# Refining a minibinder against homocysteine desulfhydrase

A tyrosine projects from a helix of bacterial homocysteine desulfhydrase, offering both an aromatic ring to pack against and a hydroxyl to hydrogen-bond with. Around it lies a mostly helical site that mixes nonpolar side chains with polar and charged ones. A 65-residue minibinder was modelled against this site and then mutated step by step. Every structure and every effect on binding described here was computed, not measured.

Target sequence: MNPTTDVFEQRVAQLEGGVGALAVSSGQAAITYSILNIAEAGDEIVSSTSLYGGTYNLFAHTLPKLGIHVRFVAPDDLEDFRRALTQRTKAIYVETIGNPKGDIPDLEAIADLAHEHGLPLIVDNTFATPYLCRPIEHGADIVIHSATKFIGGHGTSIGGVMVDSGKFNWT

Starting binder sequence: SNMTKKEKIALAKKQAKIRDRFQKVMSEEIEKNKDSMSPKERKEAVEFMLSVIEDFNIAIKRILN

A model of the two together, with the target as the first chain:
């Protein structure tokens, strides 16, 4: 294990309030890895429409090629999230602050809904950062960062990280 | 954690199976669409695929360590 990477992972986990973190090659790769460990062909994800463009492309075009369908919901419409859930849903996905309009979802309400149905909530916290919001405190089960914004200005080339809250029952 | 050696090997095999299926699907998709992709688009698709494969490889190494 690279000691510098391990220190970075421990630091990010601490900042977000999680039990562990995995540094990866990019934010898009982190999202894909997380979903592939939760869903397989025939499964579905429910996602906010307010997404970074690369994430939208991943959800609308790449995941369907892997057999994973994504249902999109406006981030401020909790009942629309509820109506989108099916027996095939494996996760709910949001960004803490939605791109491009800066929409702010009610993370606690969405987390409560997800957990009510036995689903994990995955939150991309890149834009807000743990200094403004720690999604785990609001019920997020996995937190994603694209490290260029989180670490920006330092020249560090770690592309993404995923943080595990340690609170979700994955069985 | 307190996983046995046998349990670690089984988990690593599960990760490898997911990784290999992802690689197969994405490689076939890239090949299928090669004539409709610019050289830049193809390079980006391959780099994305390899980045996800690397994430699985990192996880496997940690499980087996």
């Amino acid at each position: 294990m690279n000691p510098t990477t391990d220190v970075f992972e421990q630091r990010v986990a601490q900042l977000e309030g999680g039990v562990g973190a995995l540094a990866v090659s990019s934010g898009q790769a982190a999202i894909t890895y997380s979903i592939l460990n939760i869903a397989e062909a025939g499964d579905e994800i429910v996602s906010s429409t307010s997404l970074y463009g690369g994430t939208y492309n991943l959800f609308a075009h790449t995941l369907p090629k892997l057999g994973i369908h994504v249902r999109f919901v406006a981030p401020d419409d909790l009942e629309d999230f509820r109506r989108a859930l099916t027996q095939r849903t494996k996760a709910i996905y949001v960004e803490t602050i939605g791109n491009p309009k800066g929409d702010i979802p009610d993370l606690e309400a969405i987390a409560d809904l997800a957990h009510e149905h036995g689903l994990p909530l995955i939150v991309d916290n890149t834009f807000a950062t743990p200094y403004l919001c720690r999604p785990i405190e609001h019920g997020a089960d996995i937190v994603i960062h694209s490290a260029t914004k989180f670490i920006g200005g330092h020249g560090t080339s770690i592309g993404g990280v995923m943080v595990d809250s340690g609170k979700f029952n994955w069985t | 954690s307190n996983m046995t050696k046998k349990e670690k090997i089984a988990l690593a095999k599960k990760q490898a199976k997911i990784r290999d299926r992802f690689q197969k699907v994405m490689s076939e998709e890239i090949e299928k669409n090669k004539d409709s992709m610019s050289p830049k688009e193809r390079k980006e698709a391959v780099e994305f695929m390899l980045s996800v494969i690397e994430d699985f490889n990192i996880a496997i190494k940690r499980i087996l360590n």

The starting binder laid two helices across the site. On helix 1, Q15 hydrogen-bonded to the tyrosine, target Y33, and to target N37. Binder I18, F22, V25 and M26 covered target L36, L66 and T62, while binder E29 paired with target K65. On helix 2, F48, V52, D55, F56 and A59 lay along a surface that included target V24, Q28, A29, T32 and Y33, and binder R62 formed a salt bridge with target E9.

Each step mutated the current lead, meaning the best design up to that point, and was judged against it. All mutations were in the binder.

Step 1. A59V enlarged a helix 2 alanine that rested against target Y33. The variant looked like a better binder than the starting design in the prediction. The valine kept the Y33 contact and also reached target L22, so its extra methyl groups probably filled nonpolar space that alanine had left open. Binder S51 lost a backbone hydrogen bond to target S25, and binder D55 slipped off Y33, but the gain appeared to outweigh both. A59V was carried forward.

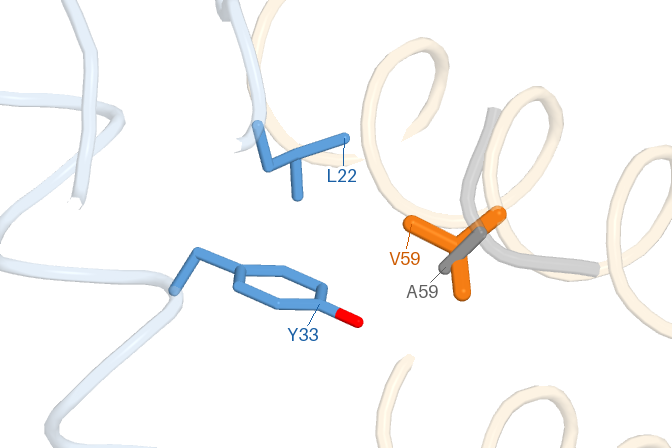
A59V beside target L22 and Y33, with the old side chain in gray, the new one in orange and the target's residues in blue. Dashes in these pictures mark polar contacts in a single prediction; the description keeps to bonds found in a majority of the models.

Step 2. F48M replaced a helix 2 phenylalanine that packed against target Q28. In this variant, predicted recognition of the target was poorer than in the current lead. The methionine touched target Q28 and A29, and the hydrogen bond from binder S51 to target S25 returned, so the contacts alone did not explain the decline. A flat, rigid ring may simply suit this surface better than a flexible chain. F48 was kept.

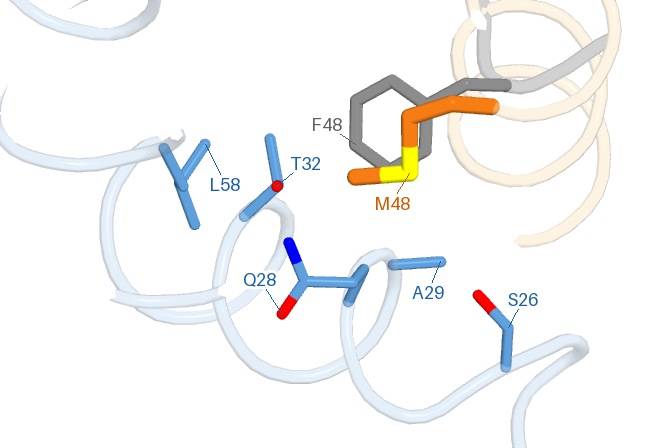
F48M near target Q28, A29 and T32.

Step 3. Q15R changed the helix 1 glutamine that hydrogen-bonded to target Y33 and N37. One would expect this variant to bind the target more weakly than the current lead. The arginine lay against N37 and still hydrogen-bonded to it, but the bond to Y33 was gone. The longer side chain probably could not place its polar end at the tyrosine hydroxyl. The mutation was discarded.

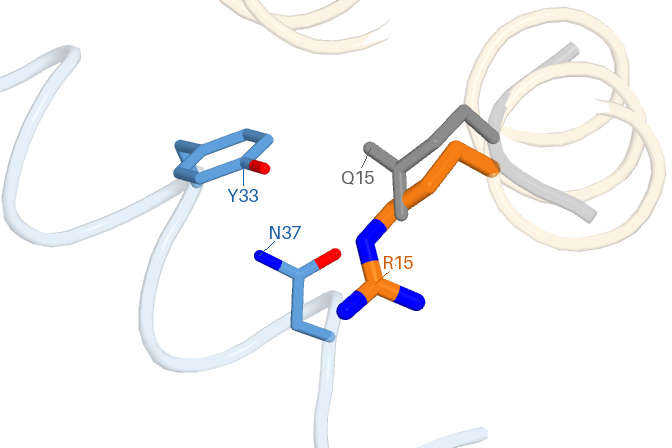
Q15R with target Y33 and N37.

Step 4. E29Q+F56E altered both helices: binder E29 had lain against target K65, and binder F56 against target Y33 and L36. Following these mutations, the complex showed severely impaired binding in the prediction. The variant could not be placed on the target with confidence, so no new contacts could be read. Putting a charge on a nonpolar patch is usually costly, which made F56E a plausible cause. However, E29Q also removed a negative charge beside a lysine, and neither mutation was tested alone. Both were dropped.

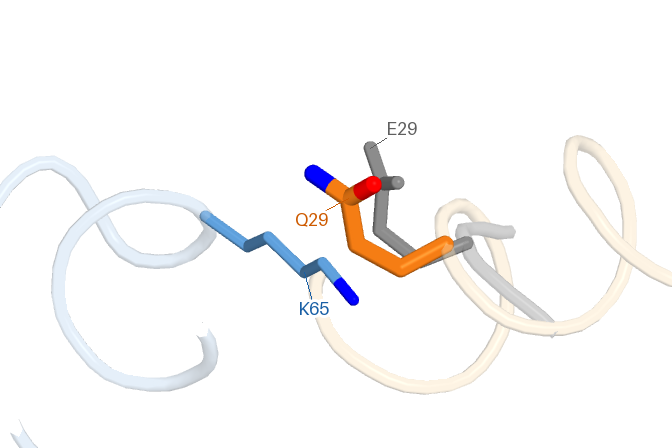
E29Q near target K65, with the variant laid onto the earlier design's pose.

Step 5. R62Q removed the charge from the helix 2 arginine that touched target M1 and formed a salt bridge with target E9. The predicted effect on binding was a probable impairment. The glutamine still packed against M1 but no longer engaged E9. This suggested that the charge pair contributed something a shorter, neutral side chain could not supply. R62 stayed.

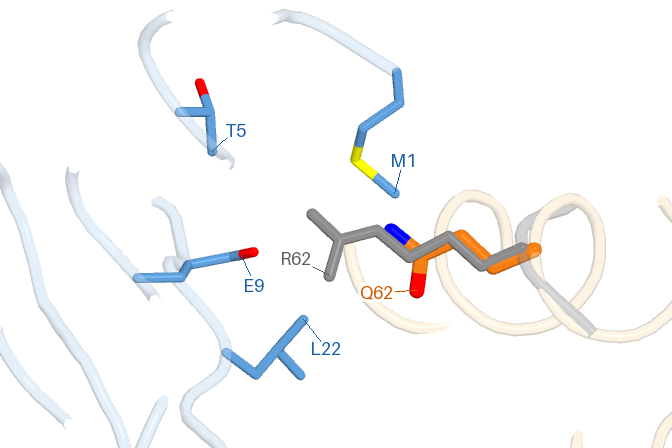
R62Q among target M1, T5, E9 and L22.

Step 6. Q15V+R21K changed two polar residues on helix 1. Q15 had hydrogen-bonded to target Y33 and N37, and R21 to the backbone of target L66. According to the prediction, the pair probably impaired binding severely. No reliable binding arrangement emerged. A valine side chain cannot form hydrogen bonds, and lysine has less reach and fewer donors than arginine, so either mutation or both could have been responsible. Neither was retained.

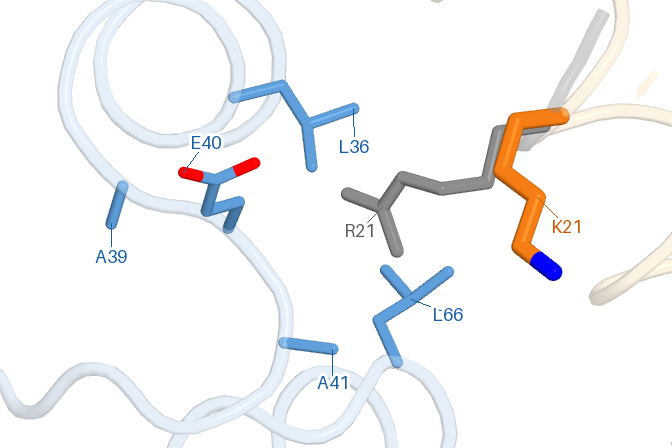
R21K near target L36, E40, A41 and L66, with the variant superimposed on the earlier design's pose.

Step 7. K14R+Q15E changed neighbours on helix 1. K14 had made no lasting contact with the target, whereas Q15 bonded to target Y33 and N37. The modelled variant looked like a better binder than the current lead. R14 hydrogen-bonded to both the side chain and the backbone of N37, while E15 held on to Y33. The two residues thus shared a job that glutamine had done alone, with a good donor facing the asparagine and a good acceptor facing the tyrosine hydroxyl. That division may explain the gain, although neither mutation could be credited separately. Both entered the lead.

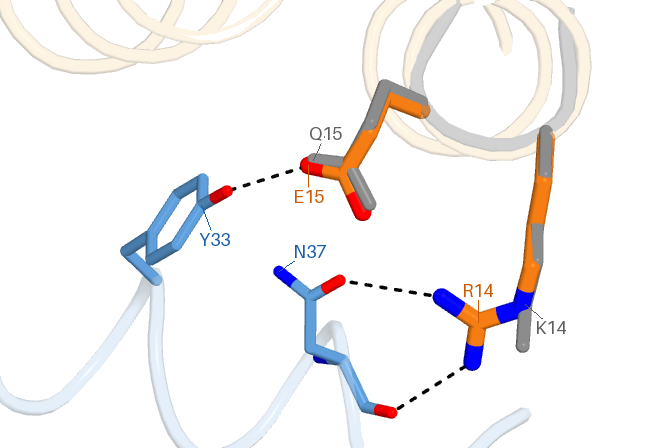
K14R+Q15E with target Y33 and N37.

Step 8. V52M lengthened a helix 2 valine that sat against target A29. In this variant, computed recognition of the target was improved over the current lead. The methionine spanned target A29, T32 and Y33. Its unbranched, nonpolar chain probably followed the surface of the target helix further than valine could, and methionine is well suited to lying against aromatic rings. V52M was carried forward.

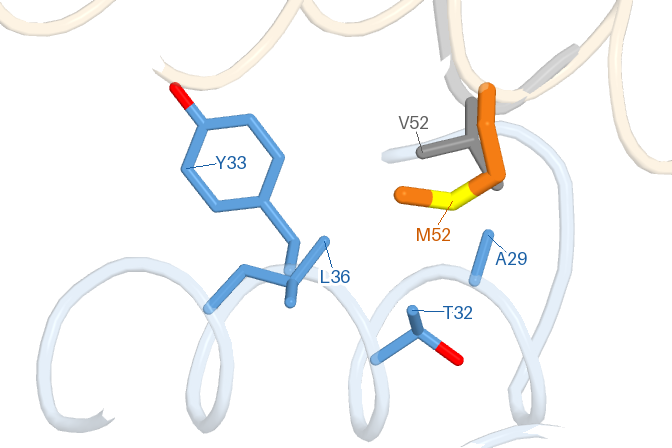
V52M beside target A29, T32, Y33 and L36.

Step 9. R21L replaced a helix 1 arginine that, in this lead, only grazed target A41 and L66. One would expect the variant to bind more weakly than the current lead. The leucine made no consistent contact with the target. So little contact was lost that it hardly explained the result, though the arginine's charge may have been useful near target E40. R21 was kept.

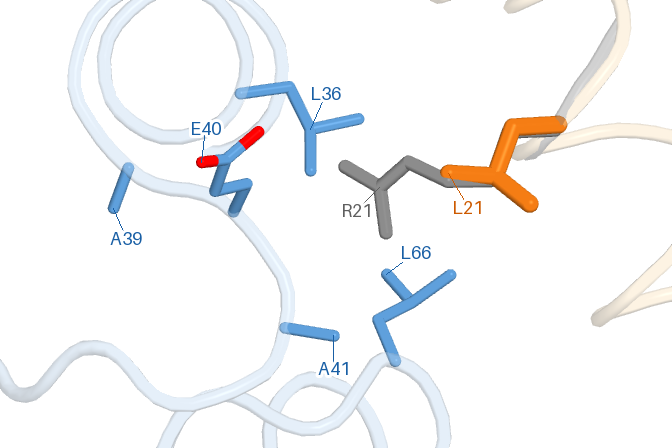
R21L near target L36, E40, A41 and L66.

Step 10. R62E reversed the charge of the binder residue that paired with target E9. Following this mutation, the complex showed greatly impaired binding in the prediction. The glutamate merely brushed target M1, and the salt bridge was absent. The penalty was larger than for glutamine in step 5, as would be expected if repulsion from E9 had been added to the loss of attraction. The lead was unchanged.

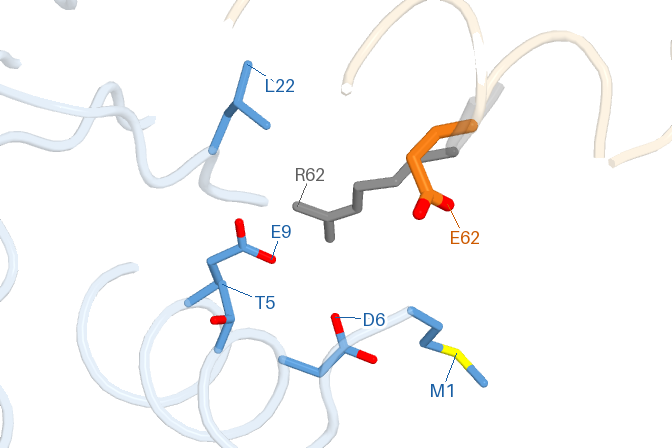
R62E among target M1, T5, D6, E9 and L22.

Step 11. E29D shortened the helix 1 glutamate that, in the current lead, lay against target K65 without a salt bridge. The computed verdict on binding was a probable improvement. The aspartate both packed against K65 and formed a salt bridge with it, and binder V25 gained contact with the same lysine. Keeping the charge while removing a methylene probably held the carboxylate in a better position. E29D joined the lead.

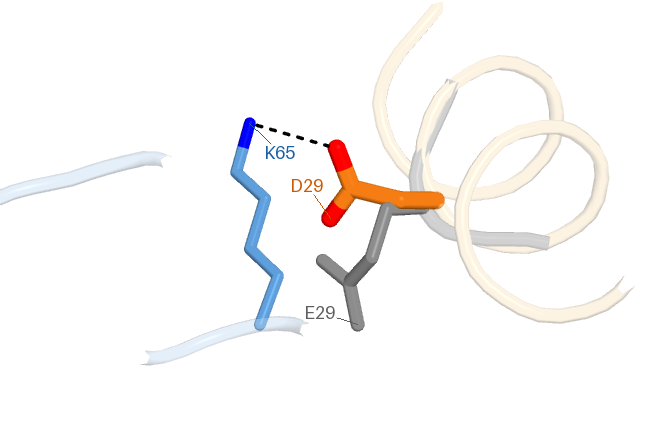
E29D with target K65.

Step 12. E54A trimmed a helix 2 glutamate that had no persistent contact with the target. By the prediction, it probably made no appreciable difference to binding. The alanine did not engage the target either, consistent with a position outside the interface. With nothing gained, E54 remained.

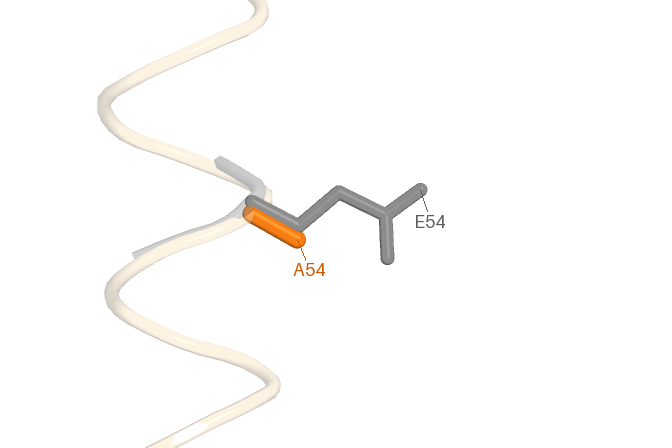
E54A, with no target residue close enough to be drawn.

Step 13. E15R put a positive residue in place of the binder glutamate that hydrogen-bonded to target Y33. The variant looked like a worse binder than the current lead when modelled. As in step 3, the arginine lay against target N37 and bonded to it instead of Y33. This time binder R14 also lost its hydrogen bond to the N37 side chain, and binder I18 lost contact with N37. The new arginine apparently competed with its neighbours while leaving the tyrosine hydroxyl without its partner. E15 was kept.

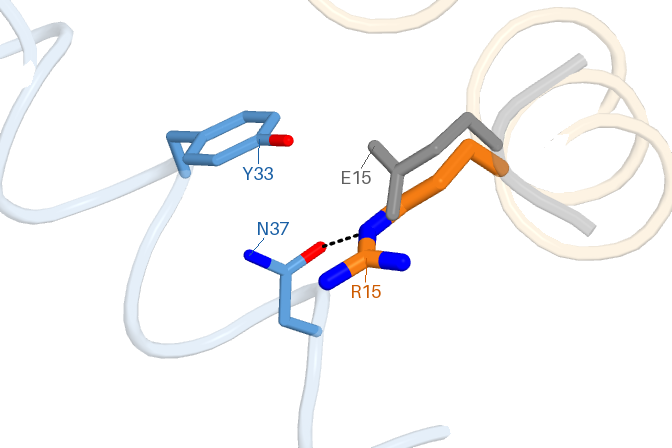
E15R with target Y33 and N37.

Step 14. M52R replaced the binder methionine that covered target A29, T32 and Y33. In this variant, predicted recognition of the target was far poorer than in the current lead. The modelling did not settle on a trustworthy complex. Arginine is long and flexible like methionine, but burying its charge against this largely nonpolar patch would probably be expensive. Together with step 8, this suggested that extra length helped only when it was hydrophobic. M52 stayed.

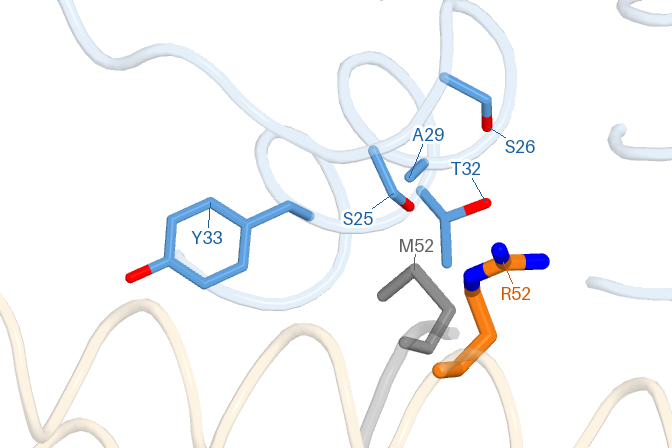
M52R near target S25, A29, T32 and Y33.

Step 15. D29W put a bulky aromatic residue in place of the binder aspartate paired with target K65. One would expect this variant to bind much more weakly than the current lead. The tryptophan still lay against K65, but the salt bridge was gone and binder V25 no longer touched the lysine. Packing by a large ring apparently could not replace a compact charge pair. The mutation was discarded.

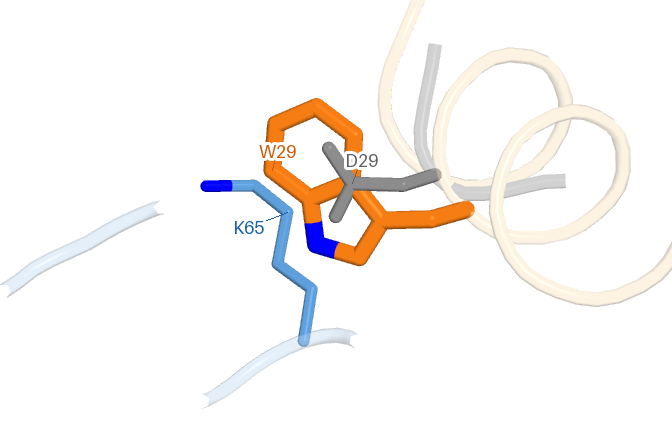
D29W with target K65.

Step 16. R62I offered a branched, nonpolar side chain in place of the binder arginine that touched target M1 and paired with target E9. Following this mutation, the complex showed impaired binding in the prediction. Like glutamine, isoleucine preserved the M1 contact and lost the salt bridge. All three replacements at this position therefore pointed to the positive charge as the likely asset. R62 was retained.

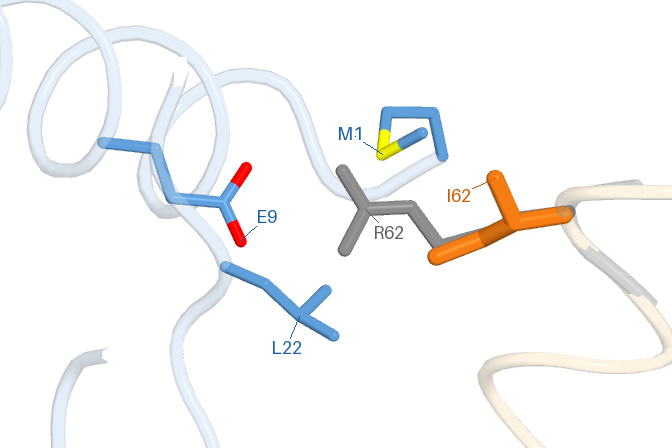
R62I among target M1, E9 and L22.

The best design overall was the lead from step 11, which carried K14R+Q15E+E29D+V52M+A59V. It was predicted to bind far better than the starting design, and its interface was modelled with confidence. In that model, binder R21 formed a salt bridge with target E40, and binder D55 hydrogen-bonded to the side chain and backbone of target S25.

Final binder sequence: SNMTKKEKIALAKREAKIRDRFQKVMSEDIEKNKDSMSPKERKEAVEFMLSMIEDFNIVIKRILN

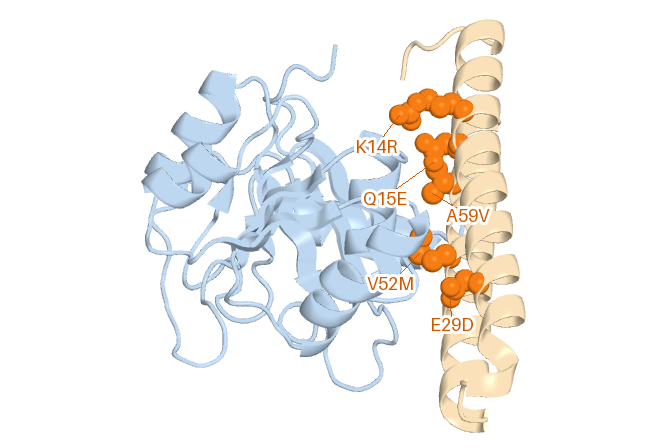
The whole final complex, with the target in pale blue, the binder in pale orange and the side chains that differ from the start as orange spheres.

For this target, the predictions favored close nonpolar packing around Y33. That meant methionine at binder position 52 for target A29, T32 and Y33, valine at 59 for target L22 and Y33, and phenylalanine over methionine at 48. Binder F56 also covered Y33 and L36, though its role was never tested alone. Binder I18, F22, V25 and M26 extended the packing across target L36, L66 and T62 and were not varied.

Around that core, the predictions favored matched polar partners: binder R14 and E15 together for target N37 and Y33, a short acid at 29 for target K65, and arginine at 62 for target E9. Arginine was also preferred to leucine at 21, near target E40, while position 54 appeared indifferent to losing its acid. They disfavored arginine at 15 and, most strongly, arginine in the nonpolar patch at 52, a bulky ring at 29 and a negative charge at 62.